# Changing a minibinder against a BFN domain-containing protein

The target is a BFN domain-containing protein from Spirochaetota.

Target sequence: MFIKAEIWTVGRTENGMAALLRLPSSARCVPVYVDSAEAQAILTSLAGVKEQPPRMTEVLNSFCKAVSIKAESVEILKSGSPGKYRSIIHFTGNETRFSLNTRTPDALALALRAGIPIFLEENISEEDSISVSMAEPEMPFAIQLSRLQEELSRRVDEEDYEQAAKIRDRIHQIEERIRAGNE

Starting binder: QPFSSEEAAALSKGGIFIRPFTYEELAGLYIAQNGTLDSEEDKKQLVELYEKLSKRNKEVKKENYQ

Backbone model:
């Protein structure tokens, strides 16, 4: 059984660069780790930016159009090893249907260029989805502290002292980072 | 700017911490793939990429702060 997913963003993680596949009505994502060339291919496809010269995924998409073949969908499945995936692109054309296997990062880039849906095998979403915390790369520490202080006040007013203590600890961490950076 | 070890530790206790690319990182990826970033067309393309990704990252950021 398959579940529809979308590419949410591409970014850096502790484990390398990843494209994040977002699950329906969820903040959980499945990370697909990529190298720098794969990251650029997905990023440019996500933003709708044409590359010069075009990558093979753009060339494949153009070839399909030239010969009246339509890419319909991408499926991502577990491979035989934990954490490994394989991908299948489904096509229609000339009164026939066929599929091609490819590497998952290339399938993602094609799906974006062709504007087609991505489906995850359900056991991937169940076993490999994780919570994602997003950095705010342009938010100064001062604004981060202000938001935490507002949330702290709200939790204290609600008498949620367990969460208030966690927020206070977070505030102290940030304040120590500011003090250490000034020294 | 790389991830601080404290940010990674504090935010990733149940998952993964992600940081969007800076403009400088996008330029580095572009140069690694294309060799240079000298022409005005390439610079325009990179600015377009950065702006579109920044818009998407604002949507992801809004979800992290709800």
């Amino acid at each position: 059984m398959f579940i529809k997913a979308e590419i949410w963003t591409v970014g850096r993680t502790e484990n390398g660069m990843a494209a994040l596949l977002r699950l329906p009505s969820s903040a959980r994502c499945v990370p697909v780790y990529v190298d720098s060339a794969e990251a650029q291919a997905i990023l440019t496809s996500l933003a709708g930016v044409k590359e010069q010269p075009p990558r093979m995924t753009e060339v494949l998409n153009s070839f399909c159009k030239a010969v009246s073949i339509k890419a319909e969908s991408v499926e991502i499945l577990k491979s035989g090893s934990p954490g490994k995936y394989r991908s299948i692109i489904h096509f229609t054309g000339n009164e026939t249907r066929f599929s091609l296997n490819t590497r998952t990062p290339d399938a993602l880039a094609l799906a974006l260029r062709a504007g087609i849906p991505i489906f995850l095998e359900e056991n991937i979403s169940e076993e490999d989805s994780i919570s994602v915390s997003m950095a705010e790369p342009e938010m100064p520490f001062a604004i981060q502290l202000s938001r935490l202080q507002e949330e702290l006040s709200r939790r204290v007013d609600e008498e949620d002292y367990e969460q208030a203590a966690k927020i206070r600890d977070r505030i102290h961490q940030i304040e120590e980072r500011i003090r250490a950076g000034n020294e | 700017q790389p991830f601080s070890s404290e940010e990674a530790a504090a935010l990733s206790k149940g998952g993964i911490f992600i940081r969007p690319f800076t403009y400088e990182e996008l330029a580095g990826l572009y140069i690694a793939q294309n060799g240079t970033l000298d022409s005005e067309e390439d610079k325009k393309q990179l600015v377009e990429l950065y702006e579109k990704l920044s818009k998407r990252n604002k949507e992801v950021k809004k979800e992290n702060y709800q």

All structures and outcomes here are computed predictions, not laboratory measurements.

## Round 1: I to L at position 18

Problem: Binder I18, on a strand, pairs backbones with target S133 and A135 and touches G11, T13, L20, V132 and M134. What does leucine do?

Solution: Predicted binding holds steady, and the starting binder remains the working design. L18 loses target T13 and V132 but keeps the pairing and other contacts, which apparently suffice.

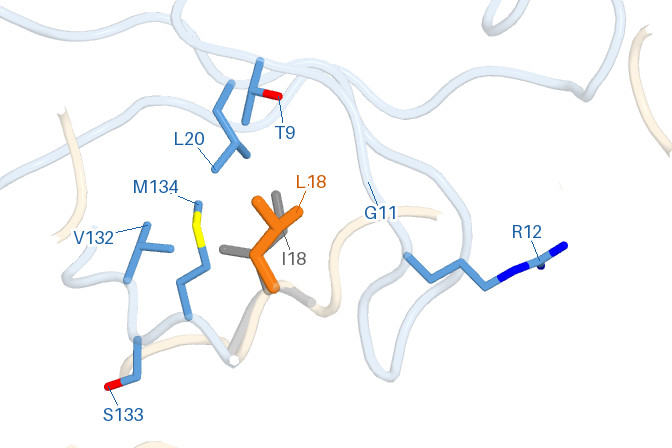
I to L at position 18 near target L20, V132 and M134, with the old side chain gray, the new orange and target residues blue. Throughout, dashed lines are the polar contacts of just the one model drawn; some don't hold up in repeat predictions, and the text doesn't count them.

## Round 2: E to L at position 6

Problem: Binder E6, in the first helix, has no lasting target contact. Does a hydrophobic replacement matter?

Solution: The modelled interaction is about as strong, so E6 stays. Leucine finds no partner either.

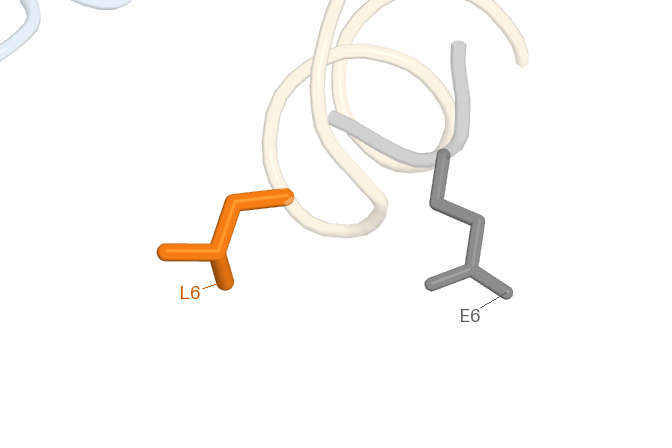
E to L at position 6, with no target residue near enough to show.

## Round 3: N to D at position 34

Problem: Binder N34, in the second helix, grazes target Q40 and Q52. What does a negative charge do?

Solution: Predicted binding hardly moves, and N34 stays. Aspartate loses these faint contacts, which probably contribute little.

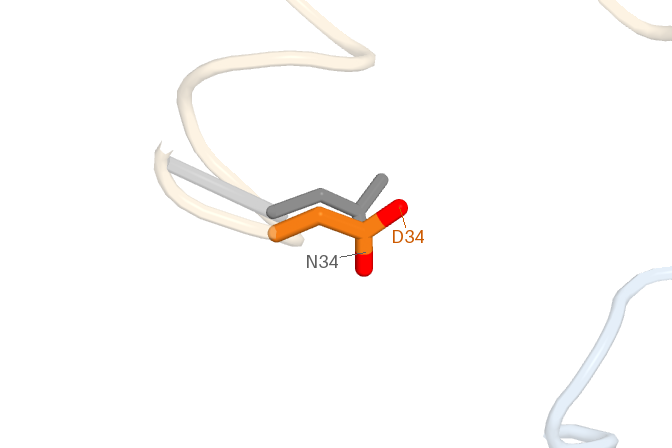
N to D at position 34, with no target residue within drawing range.

## Round 4: N to Y at position 57

Problem: Binder N57, in the third helix, hydrogen-bonds to target T9. How does tyrosine fare?

Solution: The change is predicted to improve binding and enters the working design. Y57 gives up T9, lies against target M134, A135 and P137, and hydrogen-bonds to the A135 backbone. Covering this nonpolar patch while still bonding likely explains the gain.

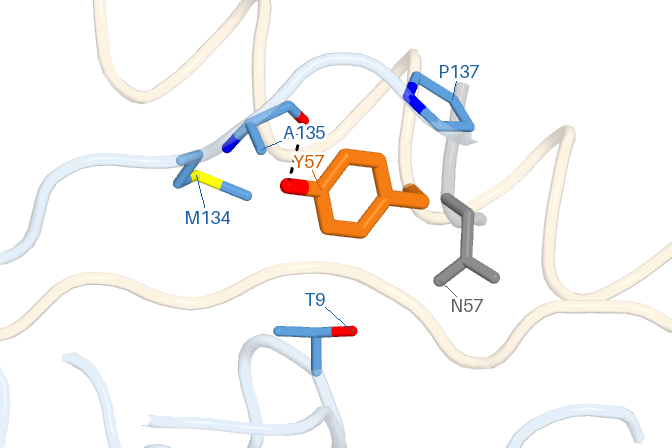
N to Y at position 57, with target T9, M134, A135 and P137.

## Round 5: R to Q at position 19

Problem: Binder loop residue R19 bonds backbone to backbone with target R12 and rests against it, despite their like charges. What happens with neutral glutamine?

Solution: The modelled interaction gets weaker, so R19 stays. Q19 keeps the backbone bond, adds a hydrogen bond to target R12 and touches A135. These contacts do not explain the decline.

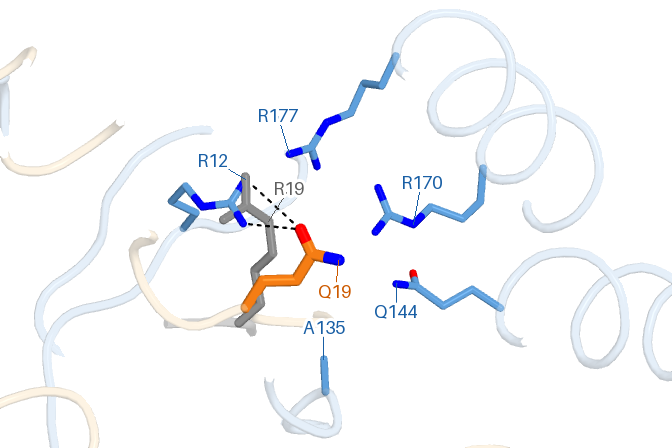
R to Q at position 19, with target R12 and A135.

## Round 6: I to L at position 16, P to A at 20, E to I at 24, N to A at 64

Problem: Binder strand residue I16 touches target E14, I130 and V132. Binder P20 meets target P137, binder E24 skims target P140 and F141, and binder N64 contacts target W8 and M134. What do these changes do together?

Solution: The variant is predicted to bind about equally well and is set aside. L16 retains target I130 and V132, A20 loses contact, I24 reaches target R177, and A64 keeps W8. Gains and losses may cancel.

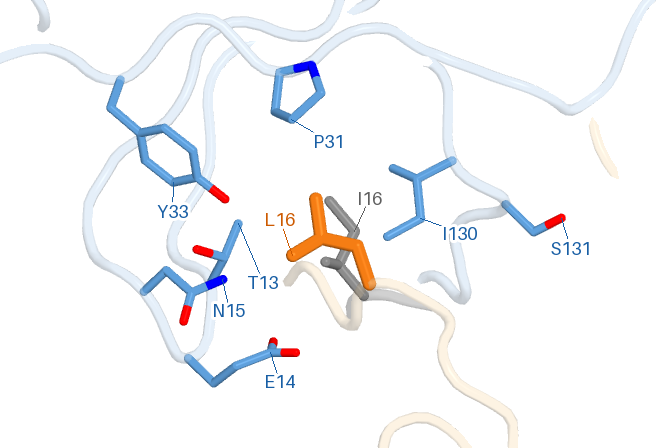
I to L at position 16, with target T13, P31 and I130.

## Round 7: I to A at position 16, T to R at 22, L to E at 26, N to I at 64

Problem: Binder I16 and N64 have the contacts just described, while T22 and L26 only brush target E138 and L43, respectively. How does this set fare?

Solution: The modelled interaction gets much weaker, and the set is dropped. A16 keeps its backbone pairing but trades target E14, I130 and V132 for L20; the other changed positions keep their partners. Lost hydrophobic bulk may contribute, though no change is isolated.

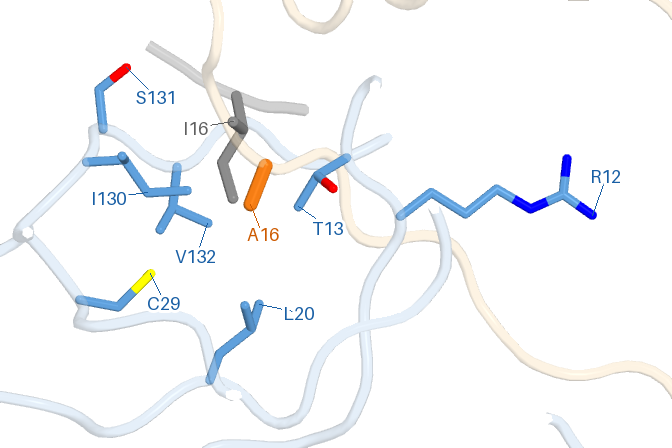
I to A at position 16, with target L20, I130 and V132.

## Round 8: R to F at position 19

Problem: Binder R19 still lies against target R12. What about an aromatic ring?

Solution: Phenylalanine is predicted to impair binding and is not kept. It preserves the backbone bond and touches target R12 and A135. Both neutral replacements fall short, hinting that positive charge helps, though the contacts do not show why.

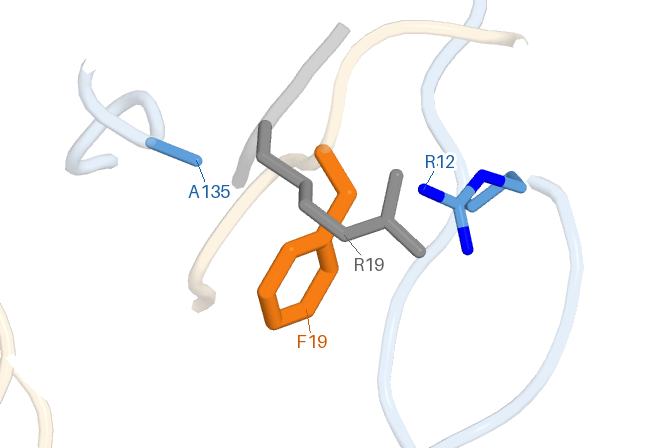
R to F at position 19, with target R12 and A135.

## Round 9: P to R at position 20, E to Q at 24, L to D at 49, Y to M at 57

Problem: Binder P20 and Y57 share target P137, with Y57 also on M134 and A135. Binder E24 grazes target P140 and F141, and binder L49 touches target T44 and V49. What follows from changing them all?

Solution: This variant is predicted to bind worse and is discarded. The pose shifts: R20, Q24 and M57 have no stable contacts, and D49 retains only target V49. Losing tyrosine is one plausible cause among several.

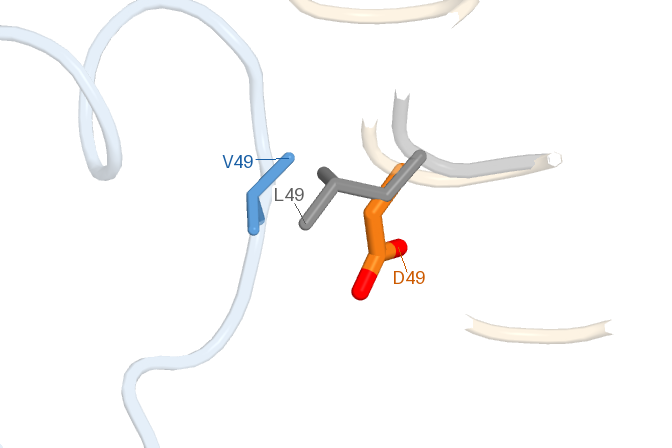
L to D at position 49 beside target V49, with the old binder overlaid on the new pose.

## Round 10: I to Y at position 16

Problem: Binder I16 touches target E14, I130 and V132 and pairs backbones with S131 and S133. How does a larger side chain do?

Solution: Tyrosine is predicted to impair binding, so I16 stays. Y16 reaches target P31 and hydrogen-bonds to Y33, but loses E14, V132 and the S131 pairing. A medium aliphatic residue seems to fit best.

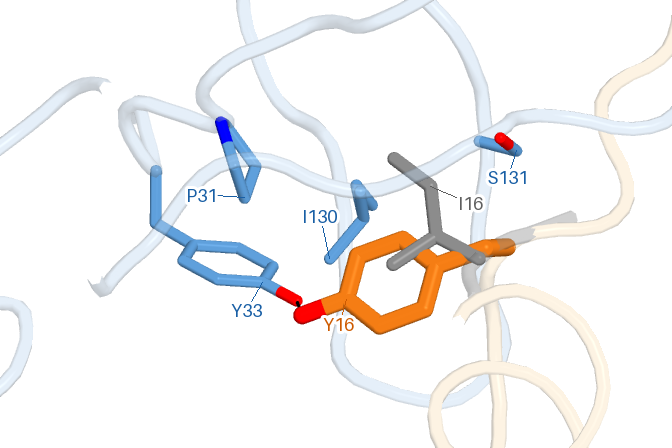
I to Y at position 16, with target P31, Y33, I130 and S131.

## Round 11: F to Y at position 17, R to K at 19, E to Q at 25, Q to F at 45

Problem: Binder F17 touches target S133 and A135 and makes a backbone hydrogen bond to E14. Binder R19 meets target R12, which forms a salt bridge with binder E25. Binder Q45 skims target V49 and K50. What is the combined effect?

Solution: The modelled interaction gets stronger, and this becomes the working design. Y17 adds target M134 but loses E14, K19 shifts to target A135, Q25 loses its bridge, and F45 rests on target V49 and E51. Binder Y23 and E24 also engage target R177. Broader packing may help, but no single change can take credit.

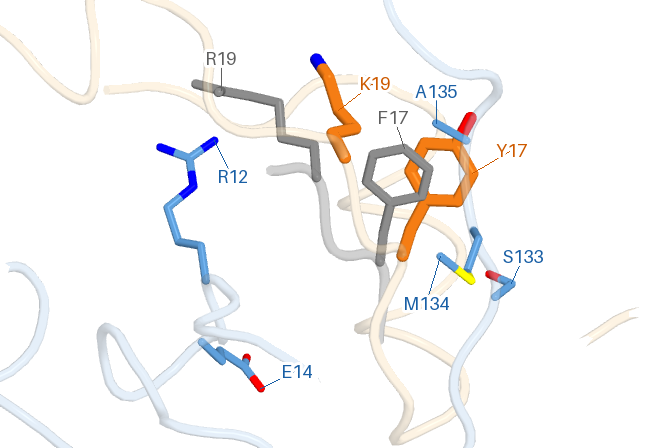
F to Y at position 17 and R to K at 19, with target R12, S133, M134 and A135.

## Round 12: Y to G at position 57

Problem: Binder Y57 covers target M134, A135 and P137. What happens without its side chain?

Solution: The design is predicted to bind far worse, so Y57 stays. Glycine merely grazes target M134. The lost packing and hydrogen bond probably matter, and glycine may also loosen the helix.

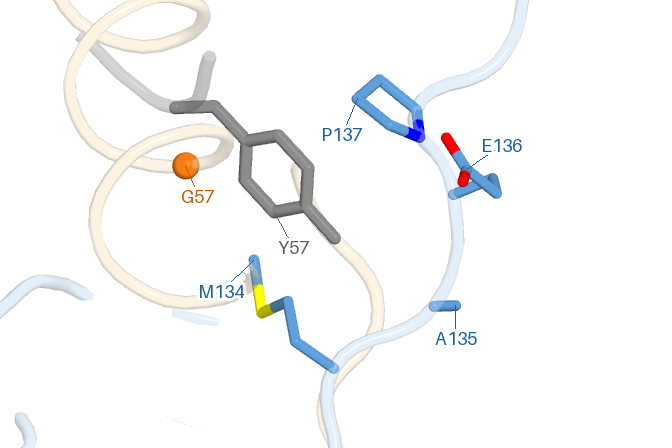
Y to G at position 57, with target M134, A135 and P137.

## Round 13: V to S at position 47

Problem: Binder V47, in the third helix, touches target R177 and G181. What does small, polar serine do?

Solution: Predicted binding is essentially unchanged, and V47 stays. Serine loses both contacts, suggesting they are dispensable.

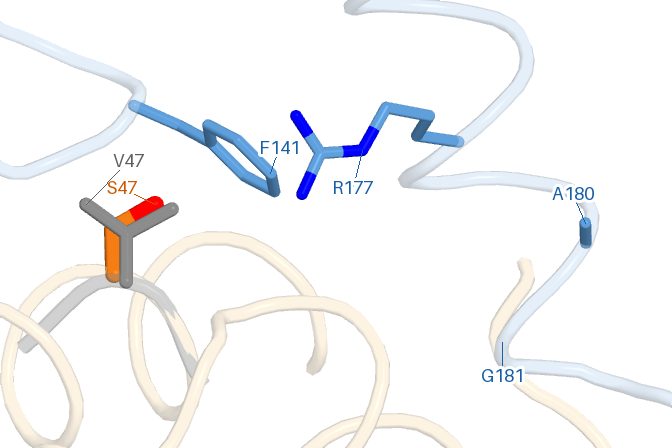
V to S at position 47, with target R177 and G181.

## Round 14: Q to N at position 33

Problem: Binder Q33, in the second helix, hydrogen-bonds to target S36 and touches A37. What does shortening it do?

Solution: Asparagine is predicted to improve binding and joins the working design. N33 keeps those contacts and adds hydrogen bonds to target Q40 and the S36 and A37 backbones. The shorter amide seems better placed against this target helix.

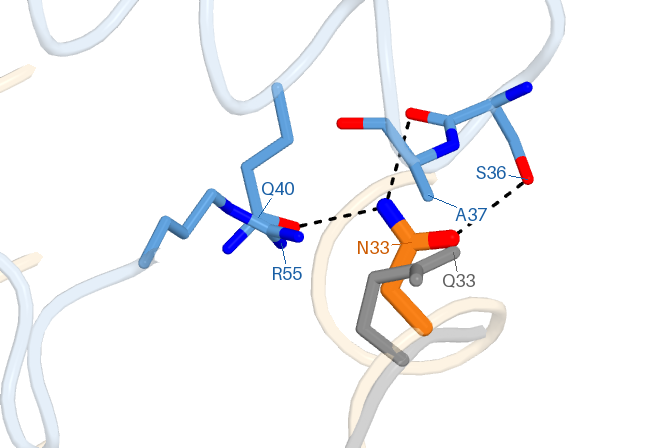
Q to N at position 33, with target S36, A37 and Q40.

## Round 15: Y to T at position 65

Problem: Binder Y65, in the terminal loop, touches target W8 and M134 and hydrogen-bonds to the V132 backbone. How does threonine fare?

Solution: The modelled interaction stays comparable, and Y65 is kept. T65 loses contact, but binder N64 picks up target M134, perhaps compensating.

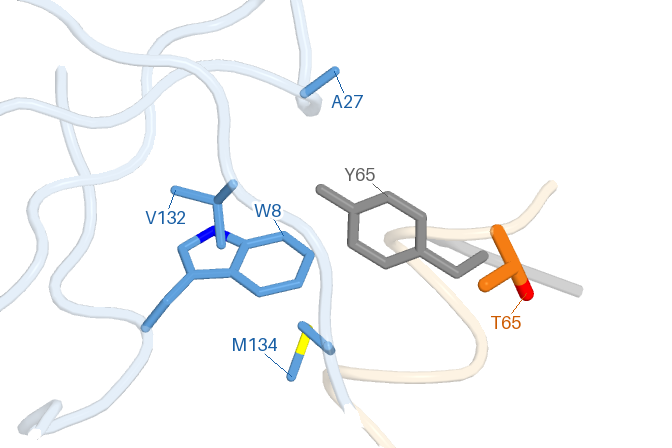
Y to T at position 65, with target W8, V132 and M134.

## What this target wants

The best design carries the changes from rounds 4, 11 and 14 and is predicted to bind far better than the starting binder.

Final binder: QPFSSEEAAALSKGGIYIKPFTYEQLAGLYIANNGTLDSEEDKKFLVELYEKLSKRYKEVKKENYQ

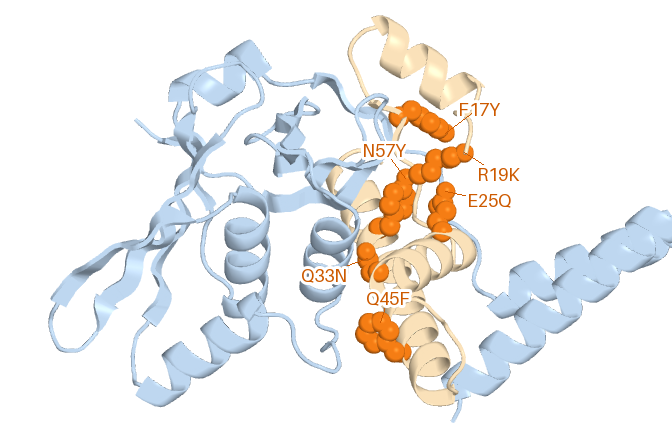
The final complex, with the target pale blue, the binder pale orange and changed side chains as orange spheres.

The predictions favor a binder strand paired with target S131, S133 and A135, bearing medium aliphatic side chains at positions 16 and 18. They favor tyrosine at binder position 57, covering target M134, A135 and P137, and asparagine at 33, bonding to target S36, A37 and Q40. Positive charge seems preferred at 19, although binder K19, Y17, Q25 and F45 are supported only as a group.

Binder positions 6, 34, 47 and 65 tolerate the replacements tried. The predictions argue against glycine at 57, tyrosine at 16, glutamine or phenylalanine at 19 and, less certainly, alanine at 16 or methionine at 57.